Editing a minibinder against a stress-response A/B barrel protein

The surface this binder covers is a mostly helical patch on a stress-response A/B barrel domain-containing protein. It mixes nonpolar side chains with glutamates, histidines and an arginine, and it borders the target's strands. The binder, an 82-residue miniprotein, lays its own strands across the patch and reaches along it with a loop.

Target sequence: MHVHCVLVKLHDHTKIDVCRDLMKSMHGRIDDMIDLRVDVNNLDGGYSCDLSLTTTWPDLAAYQRYTTDPVHLEVRAHVLELMADAMTVDYFLDPLDAPAGER

Starting binder: MKKEEVLKILREAELFFEGKVGDSLIFILRHPLLKPNEPQVLMVRKDGKVIIFPPDPGFDEKDIPKIKNKEKAIKKVEELLA

Predicted structure:
């Protein structure tokens, strides 16, 4: 599996629920997406962001198709209007990953 | 951005993707007026608003065949912004 994780800072904290709802609106509308999570920051600090978006995919190729998905791009356009900054991390997970000796 | 400028960009650009969601047209393309050497998403909404933003991480135009026949894309923009 491939995971794409985005940490987002907003210009205006009062828009956190608006942004979360925009991101969650992709649920059930994106081909090959295994999971969509949008989580709101509950601690305040100098390095804190406002939201995280975590999407899970069967493989990197499925995520790459998402980068050209029109539903995603429309949502992204709206989110970018709210967003002051973002950081991303992308990584692989093996869905069959197990403790040593069980493989 | 005006209709004529959008059409000029679309005619001249290296076009990698065209699509739509609802009444919005979406292109991923490279054109020096947007950003030299870097693809951008160009979105055209039915209210005439034009939005330009970078593609997501992991987008790679090197593995995507360019769309050479732009006649349908141009016609869709002309109709949307008529």
């Amino acid at each position: 599996m491939h995971v794409h994780c985005v940490l987002v800072k907003l210009h205006d904290h009062t828009k956190i629920d608006v942004c979360r709802d925009l991101m969650k609106s992709m649920h059930g509308r994106i081909d090959d997406m295994i999971d969509l999570r949008v989580d709101v920051n509950n601690l305040d600090g100098g390095y804190s962001c406002d939201l995280s978006l975590t999407t899970t995919w069967p493989d990197l190729a499925a995520y790459q198709r998402y980068t050209t998905d029109p539903v995603h791009l429309e949502v992204r356009a709206h989110v970018l209007e709210l967003m002051a900054d973002a950081m991303t991390v992308d990584y692989f997970l093996d869905p069959l990953d197990a403790p040593a000796g069980e493989r | 951005m005006k209709k004529e400028e959008v059409l000029k960009i679309l005619r001249e650009a290296e076009l990698f993707f065209e699509g739509k969601v609802g009444d919005s047209l979406i292109f991923i393309l490279r054109h020096p007026l947007l950003k030299p050497n870097e693809p951008q998403v160009l979105m055209v909404r039915k209210d005439g608003k034009v939005i330009i933003f970078p593609p997501d991480p992991g987008f790679d135009e090197k593995d995507i065949p360019k769309i050479k026949n732009k006649e349908k894309a141009i016609k869709k923009v002309e109709e949307l912004l008529a």

Structures and outcomes alike are computed, so every verdict comes from a prediction rather than a laboratory measurement. Each mutant is compared with the parent sequence, meaning the best design up to that point.

1. What does Phe59Tyr do in the binder's loop? Result: predicted binding is weaker. In the parent sequence, Phe59 rests against target Thr68. Tyrosine adds only a hydroxyl, yet the mutant cannot be placed reliably on the target. The site may have little tolerance for a polar tip on the ring, although there are no new contacts to confirm this.

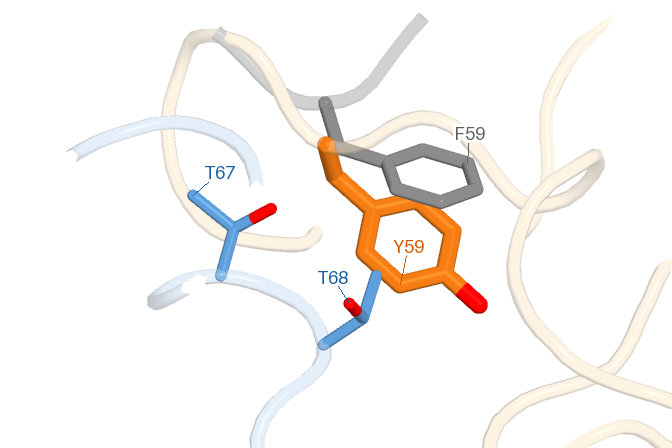
Phe59Tyr beside target Thr67 and Thr68, with the old side chain in gray, the new one in orange and target residues in blue. Each close-up shows one of several predicted models, with close polar atoms joined by dashes; the text counts only contacts that most of the models share.

2. How does Gly58Pro fare, one position earlier? Result: predicted affinity is lower. The backbone of binder Gly58 hydrogen bonds to target Gln64, and with proline no dependable binding arrangement emerges. Glycine allows unusual backbone angles, whereas proline restricts them and lacks an amide hydrogen, so the edit may disturb the loop's shape.

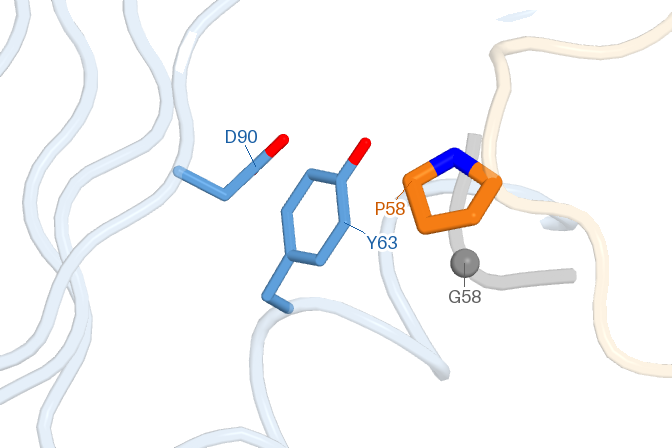
Gly58Pro, shown with target Tyr63 and Asp90.

3. What follows from Pro57Lys in the same loop? Result: predicted binding is reduced. Binder Pro57 lies against target His4 and Thr88, and its backbone hydrogen bonds to target Tyr63. The lysine mutant's position on the target is uncertain. A flexible, charged chain plausibly holds this turn less well than a rigid ring.

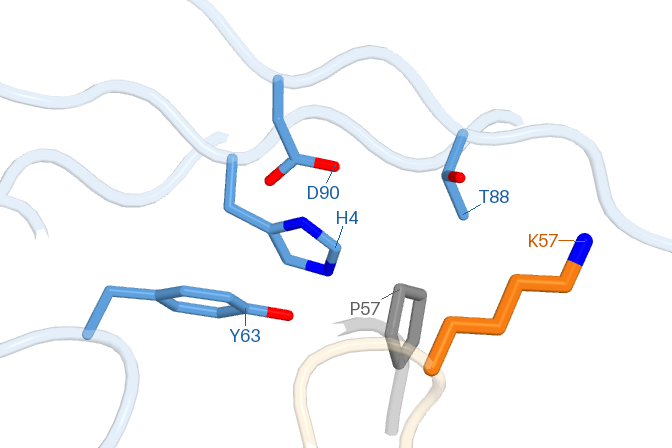
Pro57Lys with target His4, Tyr63, Thr88 and Asp90.

4. What is the effect of Met43His/Arg45Met on the binder's third strand? Result: the pair weakens predicted binding. Met43 originally touches target Glu74 and Ala77, while Arg45 forms a salt bridge with target Glu74 and a hydrogen bond to His78. The mutant introduces a polar ring, removes a positive charge and yields no trustworthy complex. Either edit could be responsible.

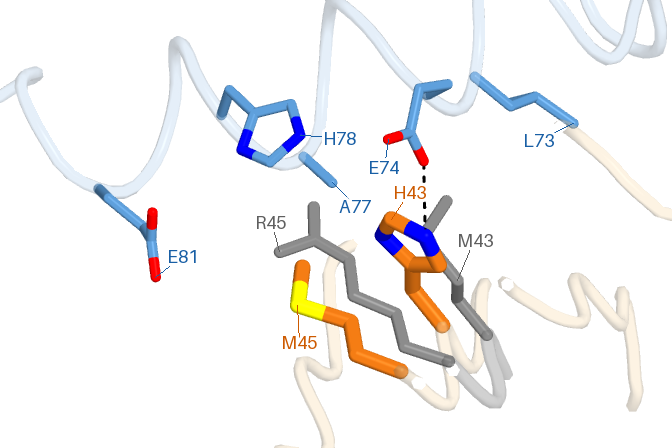
Met43His/Arg45Met near target Leu73, Glu74, Ala77, His78 and Glu81.

5. How does the loop respond to Pro57Leu? Result: predicted affinity drops. Leucine is nonpolar, like the proline that meets target His4 and Thr88, but the mutant finds no well-defined fit. With lysine also unfavorable, the likely requirement is proline's compact shape or backbone constraint, beyond simple hydrophobicity.

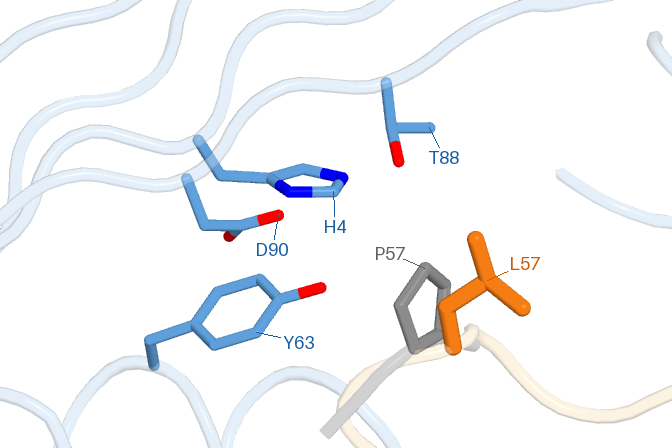
Pro57Leu alongside target His4, Tyr63, Thr88 and Asp90.

6. What about Phe53Val/Asp56Glu, in the fourth strand and the loop after it? Result: predicted binding is essentially unchanged, and the parent sequence stays. Binder Phe53 spans target Leu73, Arg76, Ala77 and Leu80, whereas valine reaches only Leu80. Glu56 keeps aspartate's packing, its hydrogen bond to target His72 and its salt bridge with Arg76. Binder Arg45 loses its hydrogen bond to target His78. The contacts do not explain why these losses cost so little.

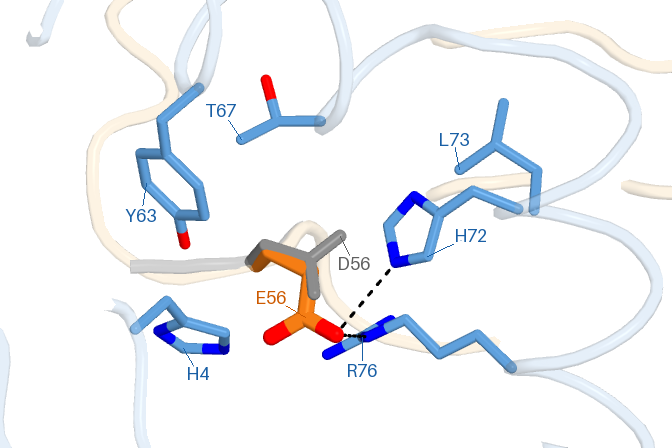
The Asp56Glu edit with target residues including Thr67, His72 and Arg76.

7. What happens with Ile26Arg/Lys49Leu, on the second and fourth strands? Result: the mutant has weaker predicted binding. Binder Ile26 sits against target Pro70 and Leu73, and binder Lys49 pairs with target Glu81. The edits put a charge at a nonpolar contact and take one from a salt bridge. Either might account for the uncertain placement of this mutant.

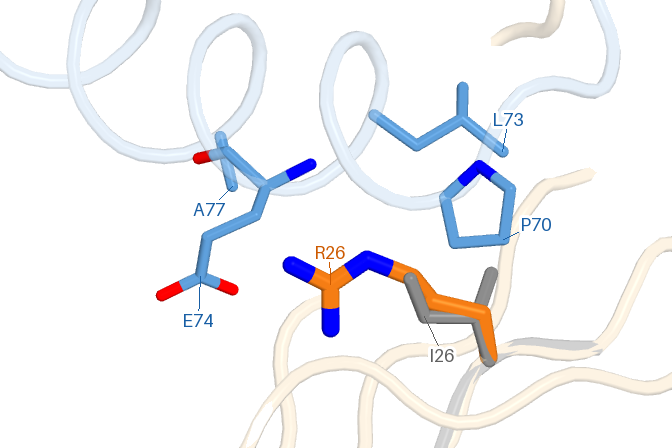
Ile26Arg, with the mutant laid onto the earlier design's pose, near target Pro70, Leu73, Glu74 and Ala77.

8. How does Ile28Val play out on the second strand? Result: predicted binding is reduced. Binder Ile28 leans on target Thr68. Valine is just one carbon smaller, yet the prediction no longer settles on a clear complex, which suggests that isoleucine's extra reach matters. The starting design remains the parent sequence.

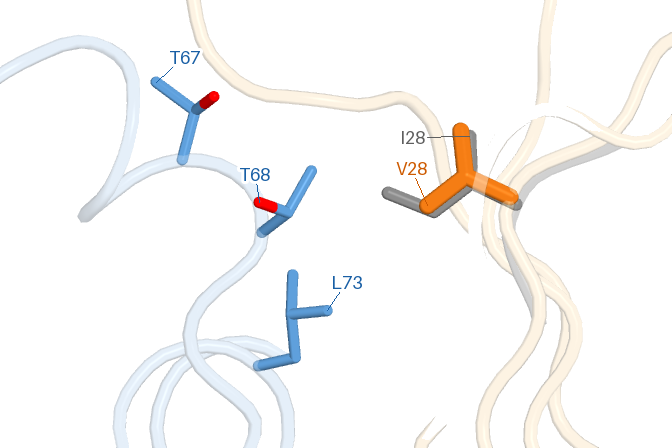
Ile28Val with target Thr67, Thr68 and Leu73.

9. What comes of Val21Ser/Ile64Tyr, in the first strand and a loop? Result: predicted binding is much stronger, and both edits are carried forward. Binder Val21 touches target Pro70, Val71 and Glu74, while serine keeps only Pro70, and nearby binder Ser24 gains a hydrogen bond to target Glu74. Binder Ile64 has no consistent contact, but tyrosine both presses against target Thr68 and hydrogen bonds to it. That new anchor is a plausible contributor, though the credit cannot be divided between the edits.

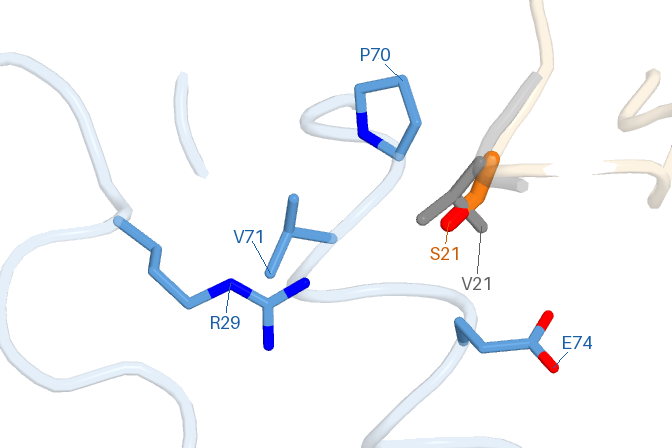
The Val21Ser edit beside target Arg29, Pro70, Val71 and Glu74.

10. What does Pro57Gln do to the loop? Result: predicted affinity is lower. Glutamine hydrogen bonds to target Thr88 and Asp90, but gives up proline's contact with target His4 and the backbone bond to Tyr63. Binder Pro55 gains a backbone bond to target Arg76, while binder Gly58 and Ser24 lose their bonds to target Gln64 and Glu74, respectively. The new polar contacts apparently cannot replace the loop geometry that proline supports.

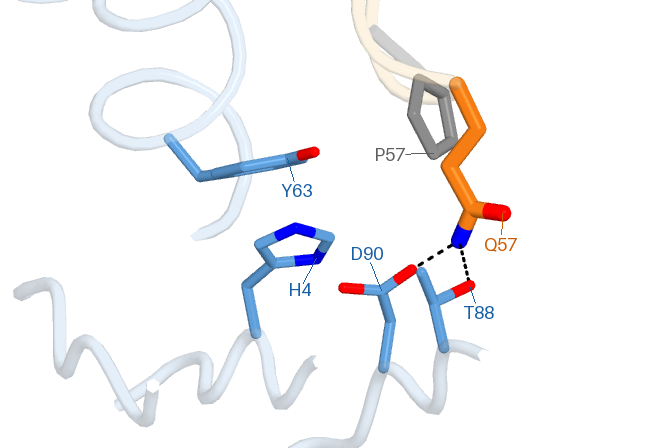
Pro57Gln near target His4, Tyr63, Thr88 and Asp90.

11. How does Ser21His/Asp56Glu compare? Result: predicted binding is far weaker. On the first strand, histidine extends beyond target Pro70 to Val71 and Glu74, much as valine did. In the loop, Glu56 keeps aspartate's contacts with target Thr67, His72 and Arg76. Bulk at binder position 21 may be unwelcome, but the contacts show no clear cause and neither edit is isolated here.

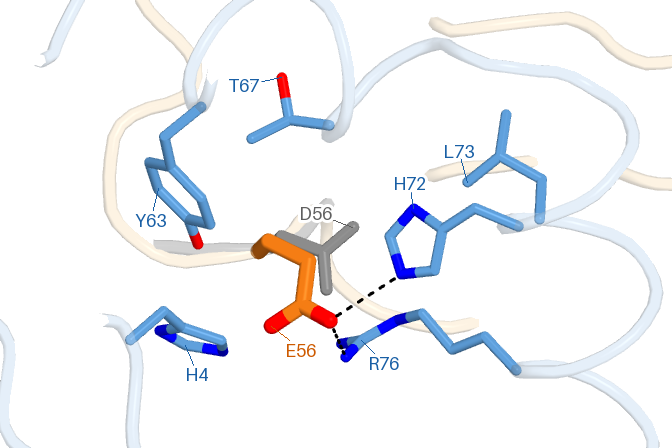
Asp56Glu among target residues including Thr67, His72 and Arg76.

12. What does Ser21Asp do on its own? Result: predicted affinity is about the same, so serine stays. Aspartate retains the contact with target Pro70 and adds one with Glu74, bringing like charges close together. The extra packing and the repulsion may offset each other, or this position may simply tolerate small polar residues.

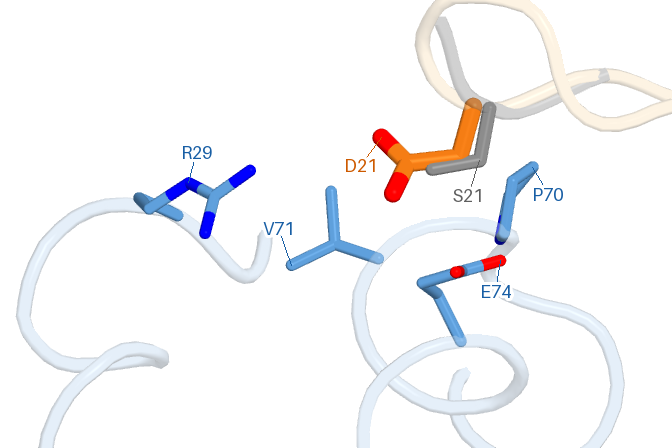
Ser21Asp with target Arg29, Pro70, Val71 and Glu74.

13. What is the effect of the loop edits Pro54Ile/Tyr64Arg? Result: predicted binding is greatly reduced. Binder Ile54 preserves the backbone hydrogen bond to target Arg76, and Arg64, like tyrosine, touches and hydrogen bonds to target Thr68. Binder Ile28 also gains contact with that threonine. These contacts leave the drop unexplained, though losing proline's stiffness or tyrosine's ring could matter.

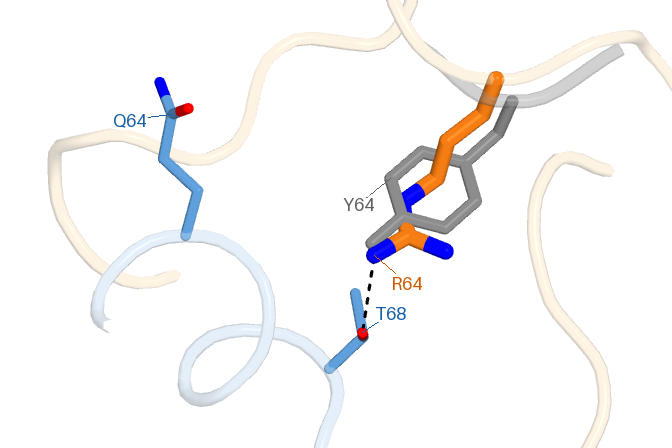
The Tyr64Arg edit beside target Gln64 and Thr68.

14. How does the third strand take Met43Gln? Result: predicted affinity is much lower. In the parent sequence, Met43 lies across target Leu73, Glu74 and Ala77, whereas glutamine only grazes Glu74 and Ala77. The salt bridges from binder Arg45 to target Glu74 and binder Lys49 to target Glu81 disappear, and new contacts from binder Ser21 and Ile28 do not compensate. A polar amide seems poorly matched to this largely nonpolar spot.

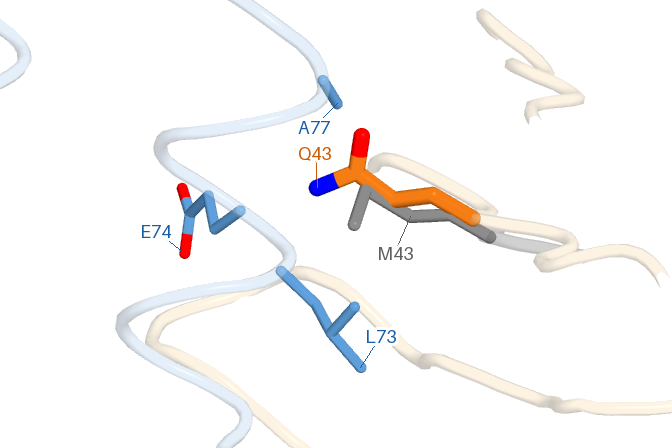
Met43Gln with target Leu73, Glu74 and Ala77.

15. What happens with Met43Ala/Tyr64Arg? Result: weaker predicted binding. Alanine makes no lasting contact where methionine met the target helix, while binder Arg64 keeps tyrosine's interactions with target Thr68. Target Glu74 gains contacts with binder Ser21 and Ser24 but loses its salt bridge to binder Arg45. Alanine may be too small to fill the space, although the arginine could share the blame.

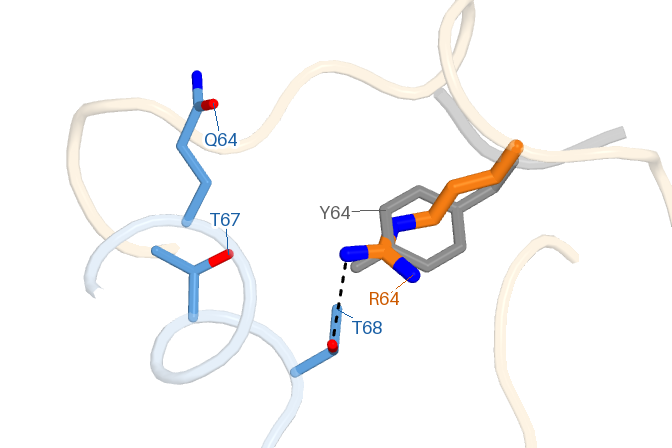
Tyr64Arg, shown with target Gln64, Thr67 and Thr68.

16. What follows from Arg45Phe on the third strand? Result: predicted binding is improved, and the edit joins the parent sequence. Arginine's salt bridge with target Glu74 and hydrogen bond to His78 give way to a ring resting on His78. Binder Ser21 takes over from Ser24 in hydrogen bonding to target Glu74, binder Ile51 meets target Glu81, and binder Met43 loses touch with target Ala77. Aromatic packing seems to suit this site, perhaps because a serine can still satisfy the glutamate.

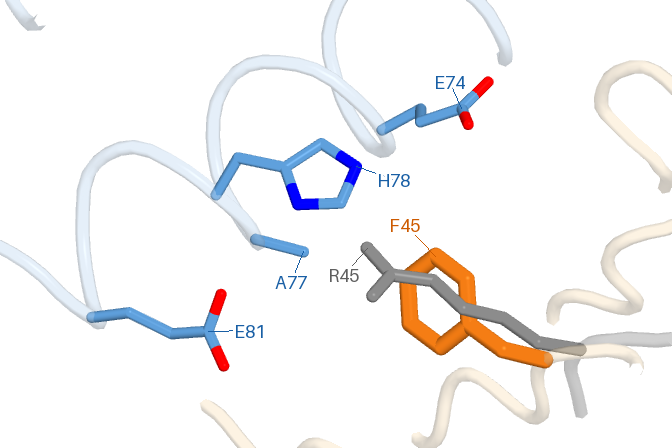
Arg45Phe near target Glu74, Ala77, His78 and Glu81.

17. How does Phe53Tyr fare on the fourth strand? Result: predicted binding is effectively unchanged, and phenylalanine is retained. Tyrosine covers the same target residues, Leu73, Arg76, Ala77 and Leu80, and adds a hydrogen bond to the Leu73 backbone. Binder Met43 also picks up contact with that leucine. The new bond may only repay the cost of removing the hydroxyl from water.

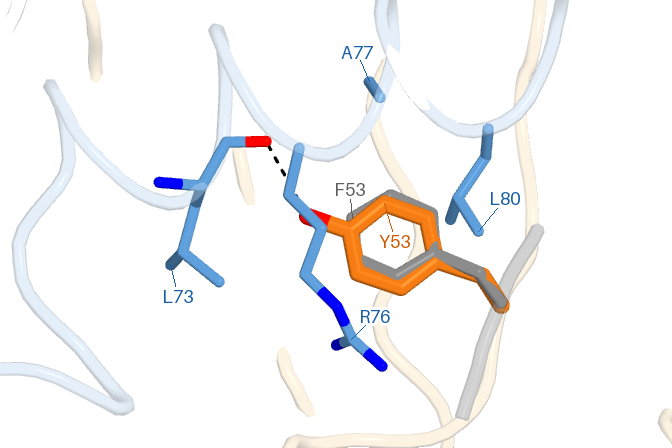
Phe53Tyr alongside target Leu73, Arg76, Ala77 and Leu80.

18. What does Asp56Glu do as a single edit? Result: predicted affinity is lower. Glutamate still touches target Thr67, hydrogen bonds to His72 and pairs with Arg76, but neighboring binder Pro57 loses contact with target His4. The longer side chain may nudge the loop. Since the same edit was neutral alongside Phe53Val, its cost probably depends on the surrounding sequence.

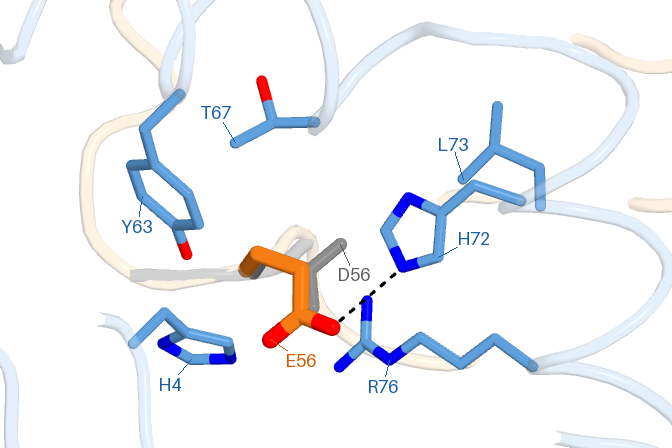
Asp56Glu with target His4, Tyr63, Thr67, His72, Leu73 and Arg76.

19. What about Met43Val on the third strand? Result: predicted binding is much stronger, and the edit is kept. In the current parent sequence, Met43 touches only target Glu74, whereas valine sits against Ala77. Binder Phe17 gains contact with target Pro70, and binder Ser24 touches and hydrogen bonds to target Glu74, although binder Pro57 loses target His4. A compact, branched side chain that favors strands may let the sheet settle more closely on the helix.

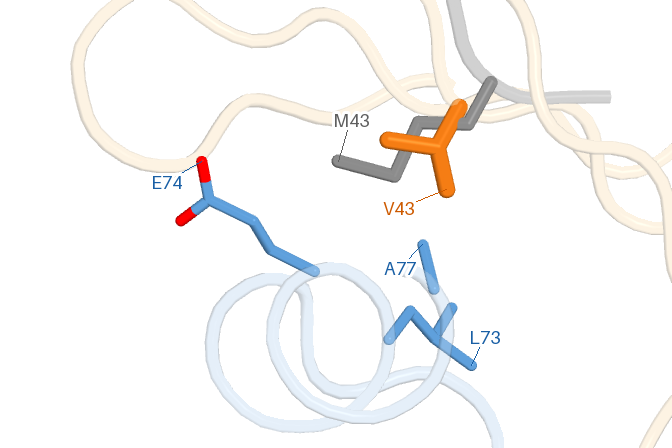
Met43Val beside target Leu73, Glu74 and Ala77.

The best design overall carries Val21Ser/Met43Val/Arg45Phe/Ile64Tyr. Its predicted binding is far stronger than that of the starting design, and its interface is modelled with confidence.

Final binder: MKKEEVLKILREAELFFEGKSGDSLIFILRHPLLKPNEPQVLVVFKDGKVIIFPPDPGFDEKDYPKIKNKEKAIKKVEELLA

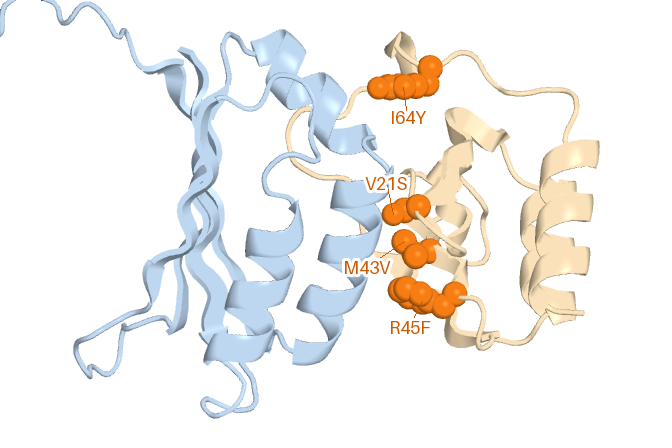
The whole final complex, with the target in pale blue, the binder in pale orange and the side chains that differ from the start as orange spheres.

Against this target, the predictions favor a largely nonpolar sheet over the helical patch. Binder Phe17, Ile26, Ile28 and Val41 cover target Thr68, Pro70 and Leu73, while binder Val43, Phe45, Ile51 and Phe53 gather around target Ala77. Binder position 43 does best with a compact hydrophobic side chain, and position 45 with an aromatic ring against target His78. Position 53 is more forgiving, accepting tyrosine as readily as phenylalanine.

Around that core, the favored design supplies polar partners: binder Ser21 and Ser24 for target Glu74, binder Lys49 for target Glu81, and binder Asp56 for target His72 and Arg76. Binder Tyr64 offers a ring and a hydrogen bond to target Thr68, though its benefit is seen only together with Ser21. The binder's loop does best with Pro57, Gly58 and Phe59 intact, its backbone bonding to target Tyr63 and Gln64.

The predictions argue against replacing those loop residues, shortening binder Ile28 or putting a polar side chain at position 43. They also give no reason to pursue extra hydrogen bonds for their own sake, especially at the expense of packing or loop shape.